The target was Regulator of G-protein signaling 1 from Elapidae, possibly a single domain of it: FGTHCFWYSSYLLEPINYEQREAFREFLKSEFSDENIEFWLACEDYRKTQADCLHSKAEKIYQEFVKLDAKKQVNIDFHVRKSVAKKVQDPTPSSFDEVQRLIYVLMERDSYPRFLKSQHYHNLLNKVQSNCLK

The starting binder was a nanobody, numbered sequentially here rather than by an antibody scheme: QVQLQESGGGLVQPGGSLRLSCAASGSIGRILNMGWYRQAPGKQREPVAISNSAGITKYAEPVKGRFTISRDNAQNKVYLQMNSLKPEDTAVYYCWLLLLLDLERSWGQGTQVTVSS

Predicted starting complex, target first:
Amino acid sequence: FGTHCFWYSSYLLEPINYEQREAFREFLKSEFSDENIEFWLACEDYRKTQADCLHSKAEKIYQEFVKLDAKKQVNIDFHVRKSVAKKVQDPTPSSFDEVQRLIYVLMERDSYPRFLKSQHYHNLLNKVQSNCLK
Amino acid sequence: QVQLQESGGGLVQPGGSLRLSCAASGSIGRILNMGWYRQAPGKQREPVAISNSAGITKYAEPVKGRFTISRDNAQNKVYLQMNSLKPEDTAVYYCWLLLLLDLERSWGQGTQVTVSS
Repeated sequence: FGTHCFWYSSYLLEPINYEQREAFREFLKSEFSDENIEFWLACEDYRKTQADCLHSKAEKIYQEFVKLDAKKQVNIDFHVRKSVAKKVQDPTPSSFDEVQRLIYVLMERDSYPRFLKSQHYHNLLNKVQSNCLK
Repeated sequence: QVQLQESGGGLVQPGGSLRLSCAASGSIGRILNMGWYRQAPGKQREPVAISNSAGITKYAEPVKGRFTISRDNAQNKVYLQMNSLKPEDTAVYYCWLLLLLDLERSWGQGTQVTVSS
């Protein structure tokens, strides 16, 4: 594999590069799975939430991503979904950590290998190579 | 090990219908997703339809309103009803599934669908 400056290392674990994240988001959208990265990012933001806002934010994440008729439902099994529903009733900063990890692993093992073979990724590589030379 | 077997492909005239079927066998655990991809000659595989474990379905824009995915969780089967077929739908259709424990997709052998006048 061609090792380029920044891009090869743990891209999915390097959340601050907007272009890299957006290319992956667009790839996920083309595969009907962009709710996964949206959920992951919402959980990152949730972990930084002040204690007096935890309950309202946890409920919002549950309604948008987890309940059975959620508009952006993430794909988790019944037992995980039931566990999250219980945790949202008395939430802590870590209430979504387990399910966030499951969704991260899903993206890393399922979506990310295909992203690396996609046109989205090749277009990003051209941009990174140009910027790296600067 | 999970094996996937597609059936129901064939030659059909424009405007016709086909129903694809896919059966999963072997060491099957909990299934998270099942779905269909297709690959036309000289093109990359592209998603067609997905059904998650809660029965939520999504479709690629070119097939919305014409194709319907369904799944039978008890028998580990997924189906693709294809109506109003067009020459642009000509491709090898692959079923796939994603198991909870593996988090890697298993793919079928593919079934040819040819739409021509």

All structures and binding outcomes described here were computed, and none was measured.

## Candidate 1: Asp102Asn

Asp102Asn removed a negative charge from the binder's CDR3. The starting design could not be placed reliably on the target, so the aspartate had no assignable partner. The mutation was predicted to improve binding, and this candidate became the incumbent, the design to beat. A defined complex emerged, with Asn102 grazing target Arg109. So faint a contact did not explain the gain.

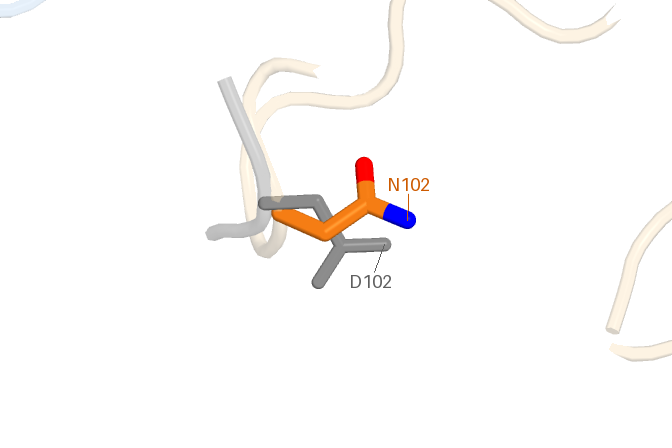
Asp102Asn, with the old side chain gray and the new one orange; target residues, blue in the close-ups, are too distant to appear here. In every panel, a dashed line is a polar contact in that particular model; the text counts only contacts that most of the models share.

## Candidate 2: Ala54Leu/Lys58Ala

In CDR2, Ala54 had brushed target Leu68 and Gln73. Lys58 had lain against target Phe32, hydrogen-bonded to its backbone and formed a salt bridge with target Glu35. The double mutation came out far behind in the prediction, with no dependable binding mode. Losing the lysine's interactions was a plausible cause, although the larger leucine might also have crowded the site.

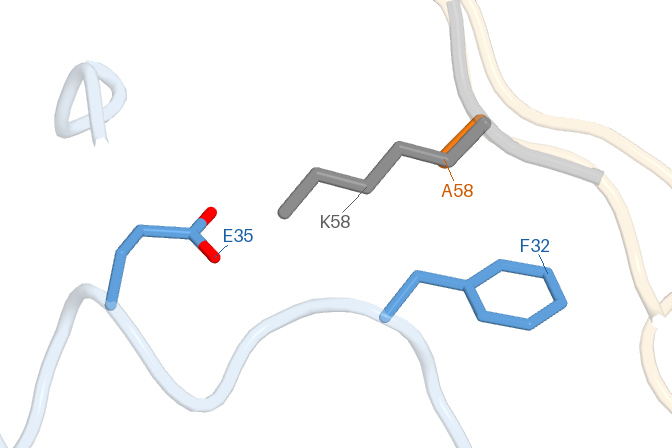
Lys58Ala, overlaid on the incumbent's pose, with target Phe32 and Glu35.

## Candidate 3: Arg30Thr/Leu100Thr/Arg105Lys

Arg30 in CDR1 had made a salt bridge to target Asp77 and a hydrogen bond to target His79. In CDR3, Leu100 had rested on the same aspartate, while Arg105 had paired with target Asp110, close to the like charge of target Arg114. The combination was computed to be strongly unfavorable and yielded no reliable complex. Disturbed charge pairing may have been responsible, but no one mutation could be blamed.

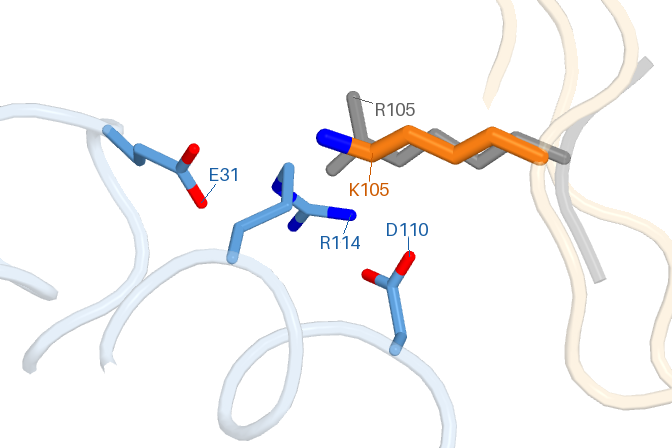
Arg105Lys, overlaid on the incumbent's pose, with target Glu31, Asp110 and Arg114.

## Candidate 4: Ser53Tyr/Leu103Trp

Aromatic residues replaced Ser53 of CDR2, which had hydrogen-bonded to the backbone of target Ile76, and Leu103 of CDR3, which had nestled against target Val105, Leu106 and Arg109. Together they were predicted to impair binding. The binder's placement became uncertain, perhaps because one or both rings needed more room than the surface offered.

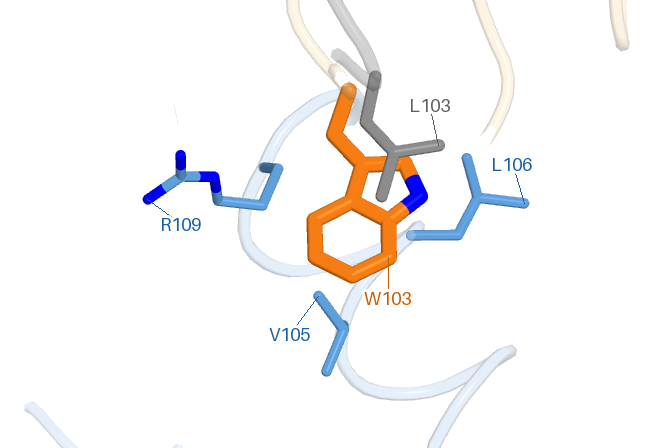
Leu103Trp with target Val105, Leu106 and Arg109.

## Candidate 5: Leu32Phe/Arg105Lys

Leu32 in CDR1 had leaned on target Asn75, and the binder's Arg105 had supplied the salt bridge to target Asp110. This candidate fell far behind the incumbent in the prediction, and its contacts could not be trusted. Both mutations kept the broad chemical class of the side chain, which suggested that shape mattered at one or both positions.

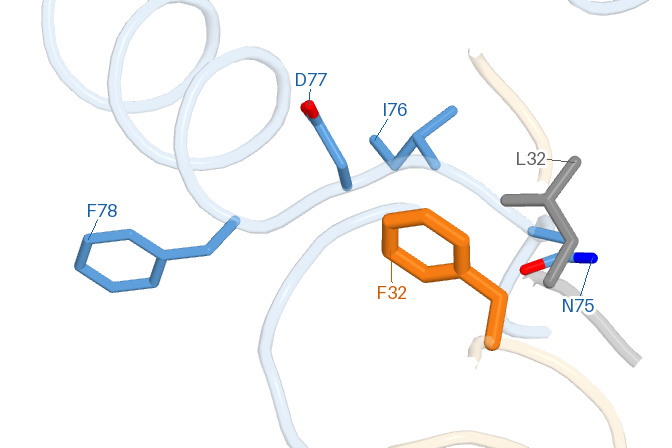
Leu32Phe with target Asn75, Ile76, Asp77 and Phe78.

## Candidate 6: Lys58Met

An uncharged side chain of similar length replaced the CDR2 lysine that had engaged target Phe32 and Glu35. Lys58Met was predicted to impair binding severely and left no well-defined complex. Methionine could in principle still lie against a phenyl ring, so the likely loss was the ammonium group, which had provided both the salt bridge and the hydrogen bond.

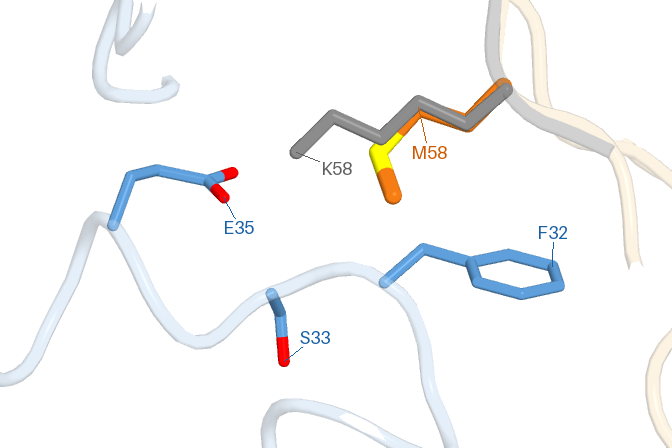
Lys58Met, overlaid on the incumbent's pose, with target Phe32, Ser33 and Glu35.

## Candidate 7: Leu98Lys

Leu98 in CDR3 had sat against target Asp110. Its mutation to lysine was computed to be highly unfavorable, and no credible arrangement of the proteins remained. A nearby carboxylate was evidently no guarantee of a useful ion pair. The leucine may have provided close nonpolar packing in a place where a charge would be costly to strip of water.

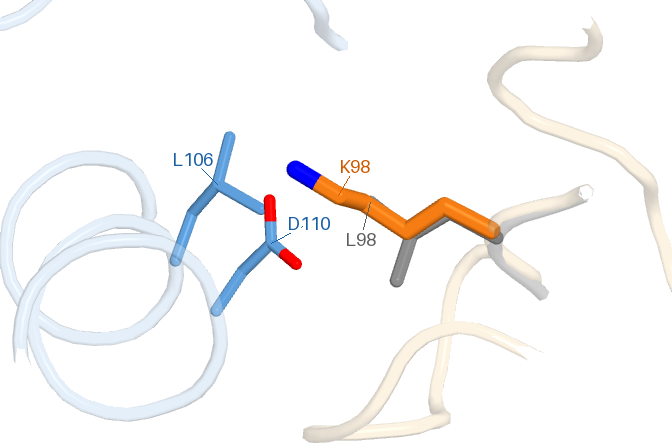
Leu98Lys, overlaid on the incumbent's pose, with target Leu106 and Asp110.

## Candidate 8: Lys58Ala

Lys58Ala, now made alone, cut back the side chain that had reached target Phe32 and Glu35. It came out far behind in the prediction, without a reliable placement. This mutation was thus sufficient for a loss like that of Candidate 2, presumably because a methyl group could replace neither the lysine's packing nor its polar bonds.

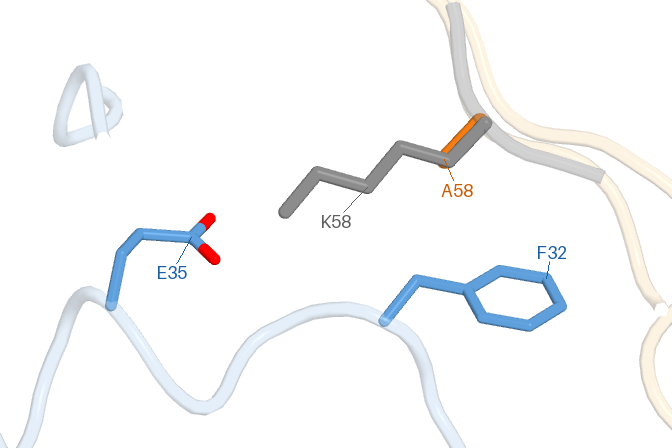
Lys58Ala, overlaid on the incumbent's pose, beside target Phe32 and Glu35.

## Candidate 9: Lys58Arg

Lys58Arg kept a positive charge where the lysine had met target Glu35 and Phe32. It was predicted to impair binding, though less severely than methionine or alanine. The binding mode was again uncertain. The series suggested that charge helped, but that the broad guanidinium group fitted less well than lysine's compact tip.

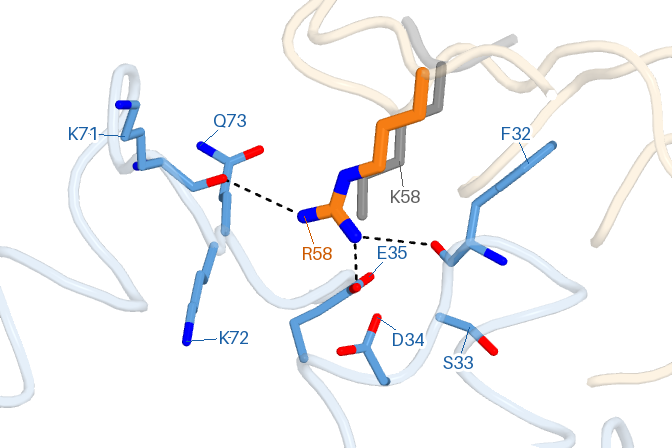
Lys58Arg with target Phe32, Ser33, Asp34, Glu35, Lys71, Lys72 and Gln73.

## Candidate 10: Ser53Asn

An amide replaced the CDR2 hydroxyl that had hydrogen-bonded to the backbone of target Ile76. Ser53Asn was computed to be favorable and joined Asp102Asn in the incumbent. Asn53 bonded to the same stretch of backbone. Its longer reach may have allowed better geometry, but the contacts alone did not account for the gain.

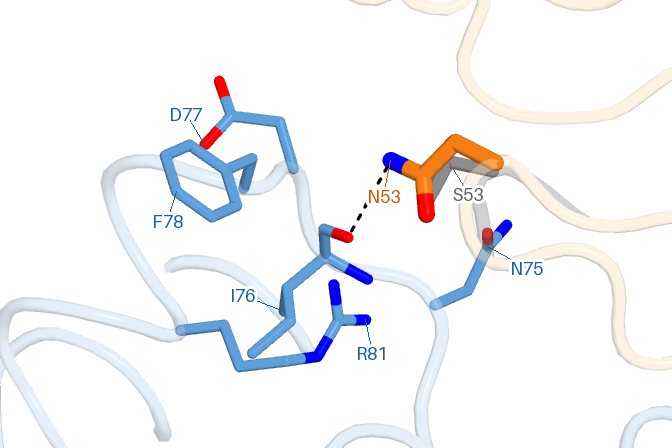
Ser53Asn with target Asn75, Ile76, Asp77, Phe78 and Arg81.

## Candidate 11: Asn53Asp/Tyr59Phe/Arg105Tyr

In the binder, Asn53 had bonded to the backbone of target Ile76, Tyr59 had skimmed target Phe32, and Arg105 had paired with target Asp110 while lying against target Arg114. The prediction put this candidate far behind, with no trustworthy complex. Aspartate lacked the amide's hydrogen-bond donor and tyrosine could not keep the salt bridge. Either might have mattered, but the mutations were not separated.

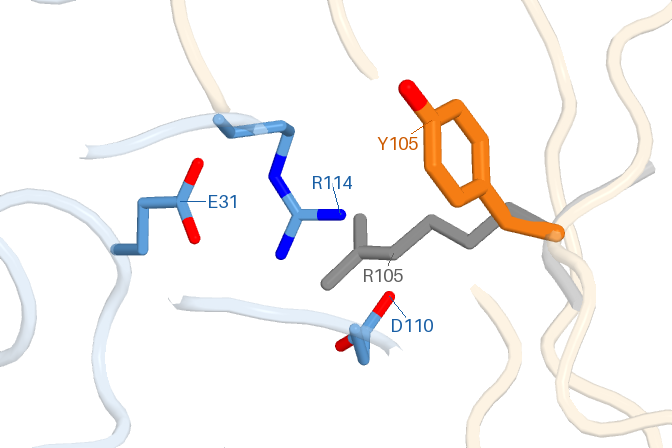
Arg105Tyr, overlaid on the incumbent's pose, with target Glu31, Asp110 and Arg114.

## Candidate 12: Arg105Lys

On its own, Arg105Lys preserved the charge of the residue that had contacted target Asp110 and Arg114. It was computed to be strongly unfavorable, and the binder lost its defined position. The flat guanidinium group was probably important, since it can both grip a carboxylate and stack against another arginine despite their like charges. This mutation could have sufficed for the losses in Candidates 3 and 5, leaving their other mutations unjudged.

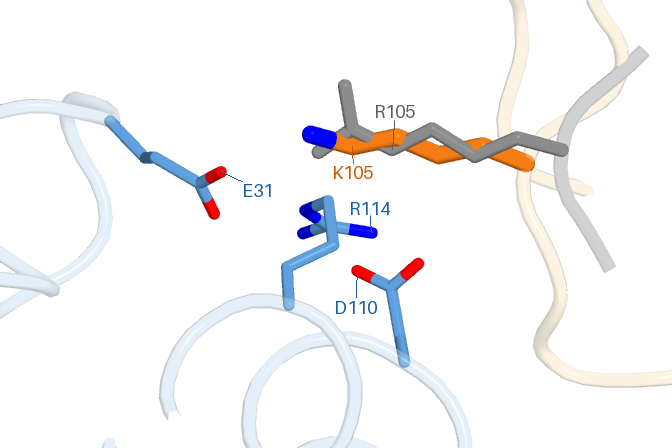
Arg105Lys with target Glu31, Asp110 and Arg114.

## Candidate 13: Asn52Thr

Asn52 in CDR2 had hydrogen-bonded to target Gln73. Threonine in its place left predicted binding about the same, and the incumbent stayed. Thr52 made only glancing contact with the glutamine, implying that the bond had been worth little, as is common when water can substitute for a polar partner.

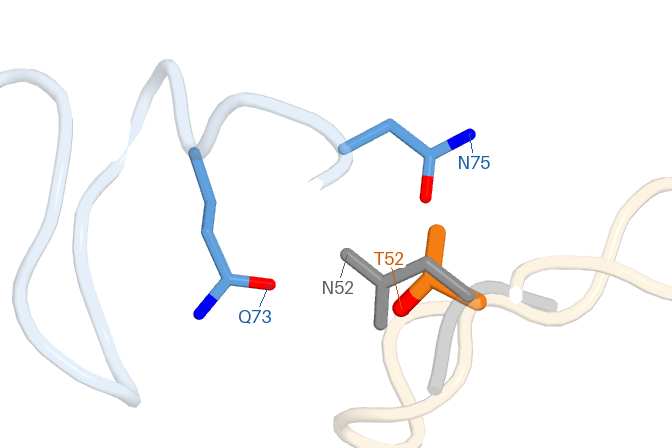
Asn52Thr with target Gln73 and Asn75.

## Candidate 14: Asn53Arg

Asn53Arg put a long, charged side chain where the amide had bonded to the backbone of target Ile76. The mutation was predicted to impair binding greatly, and no dependable contacts could be assigned. Since both serine and asparagine had been accommodated, excess bulk was a likely cause, perhaps compounded by repulsion from nearby target Arg81.

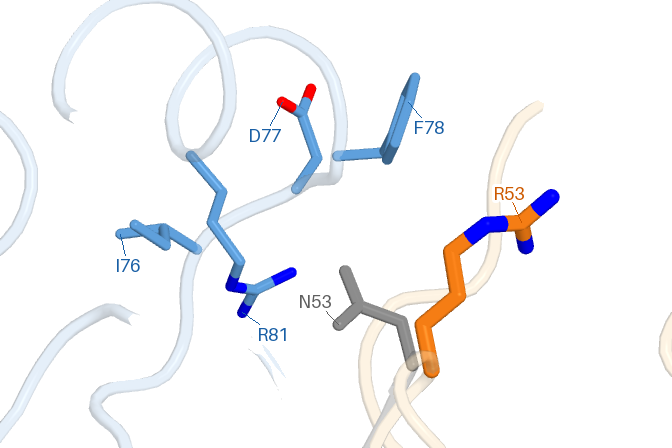
Asn53Arg, overlaid on the incumbent's pose, with target Ile76, Asp77, Phe78 and Arg81.

## Candidate 15: Leu100Tyr/Asn102Gly

In CDR3, Leu100 had pressed against target Asp77, and Asn102 had just reached target Arg109. The pair of mutations came out behind in the prediction. Tyr100 found no lasting partner, Gly102 only brushed target Leu106, and the binder's unchanged Leu103 lost its packing against target Val105. The ring's bulk or glycine's flexibility may have shifted the loop.

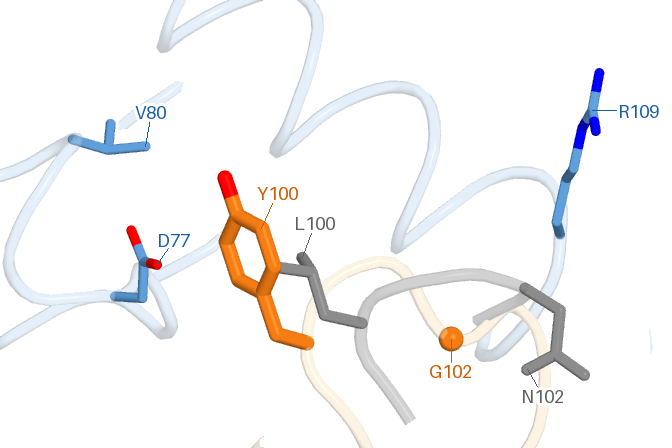
Leu100Tyr/Asn102Gly with target Asp77, Val80 and Arg109.

## Candidate 16: Asn33Ser/Ala54Ser

Asn33 in CDR1 had hydrogen-bonded to target Asn75, while Ala54 in CDR2 had lightly touched target Leu68, Gln73 and Arg81. The combination was predicted to improve binding, and both serines entered the incumbent.

Ser54 hydrogen-bonded to target Gln73 and Arg81. Ser33 merely grazed target Asn75, but that residue gained packing from the binder's Asn52 and a hydrogen bond from the backbone of its Asn53. CDR2 seemed to have settled closer, whether through the new hydroxyl at position 54, the room freed at position 33, or both.

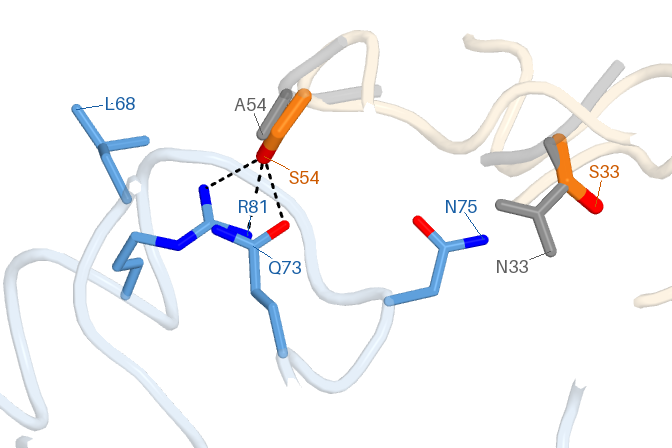
Asn33Ser/Ala54Ser with target Leu68, Gln73, Asn75 and Arg81.

## Candidate 17: Asn52Thr/Leu100Ile/Leu101Pro

The binder's Asn52 had bonded to target Gln73 and rested on target Asn75. In CDR3, Leu100 had lain against target Asp77, and Leu101 had lacked a consistent partner. This candidate came out ahead in the prediction and became the incumbent.

Thr52 and Ile100 kept their predecessors' packing, and Pro101 made no steady contact. The binder's Asn53 gained packing against target Asp77, while the hydrogen bonds from binder positions 52, 53 and 54 to target Gln73, Ile76 and Arg81, respectively, disappeared. These exchanges did not readily explain the gain. Proline and the branched side chains may have stiffened the loops, although Asn52Thr alone had been neutral in an earlier incumbent.

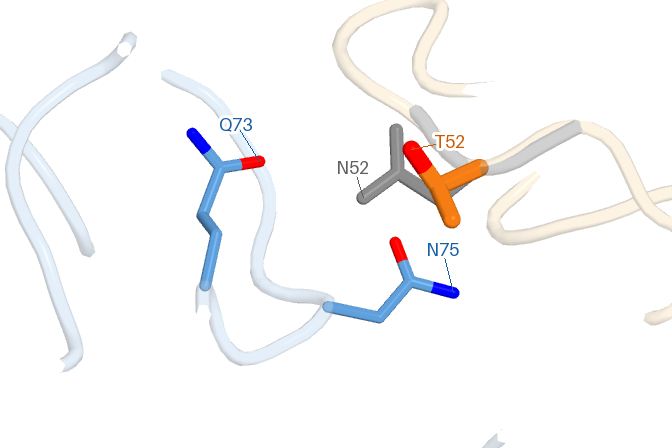
Asn52Thr with target Gln73 and Asn75.

## The resulting design

Candidate 17 was the best overall, carrying Asn33Ser/Asn52Thr/Ser53Asn/Ala54Ser/Leu100Ile/Leu101Pro/Asp102Asn. It came out far ahead of the start in the prediction, with a confidently modelled interface.

Its sequence was: QVQLQESGGGLVQPGGSLRLSCAASGSIGRILSMGWYRQAPGKQREPVAISTNSGITKYAEPVKGRFTISRDNAQNKVYLQMNSLKPEDTAVYYCWLLLIPNLERSWGQGTQVTVSS

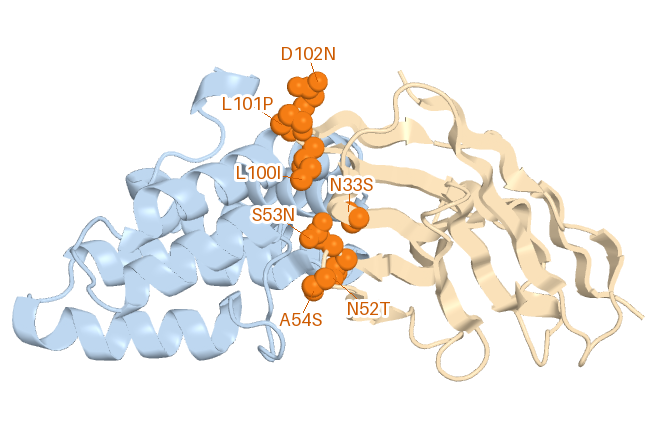
The whole final complex, with the target pale blue, the binder pale orange and side chains that differ from the start as orange spheres.

## What the target asked of a binder

The predictions most clearly favored lysine at binder position 58, facing target Phe32 and Glu35, and arginine at 105, facing target Asp110 and Arg114. The binder's Arg30 added a salt bridge to target Asp77, though it was never tested alone.

Aliphatic side chains supplied much of the modelled packing: Leu98 against target Asp110, Ile100 against target Asp77, Leu103 against target Val105, Leu106 and Arg109, and Leu32 against target Asn75, Ile76 and Leu106. The binder's Tyr37, Pro47 and Ile50 covered target Glu31 and Phe32, and its Ile56 met target Gln73, but none was varied. Along the target loop from Gln73 to Asp77, the predictions favored compact, neutral polar residues at binder positions 33 and 52 to 54. They also preferred asparagine to aspartate at 102 and accepted proline at 101.

The predictions argued against exchanging lysine and arginine at binder positions 58 and 105, removing the charge at 58, and placing lysine at 98 or arginine at 53. Every candidate with a new aromatic residue at 32, 53, 100, 103 or 105 also fell behind, although each carried other mutations that could have shared the blame.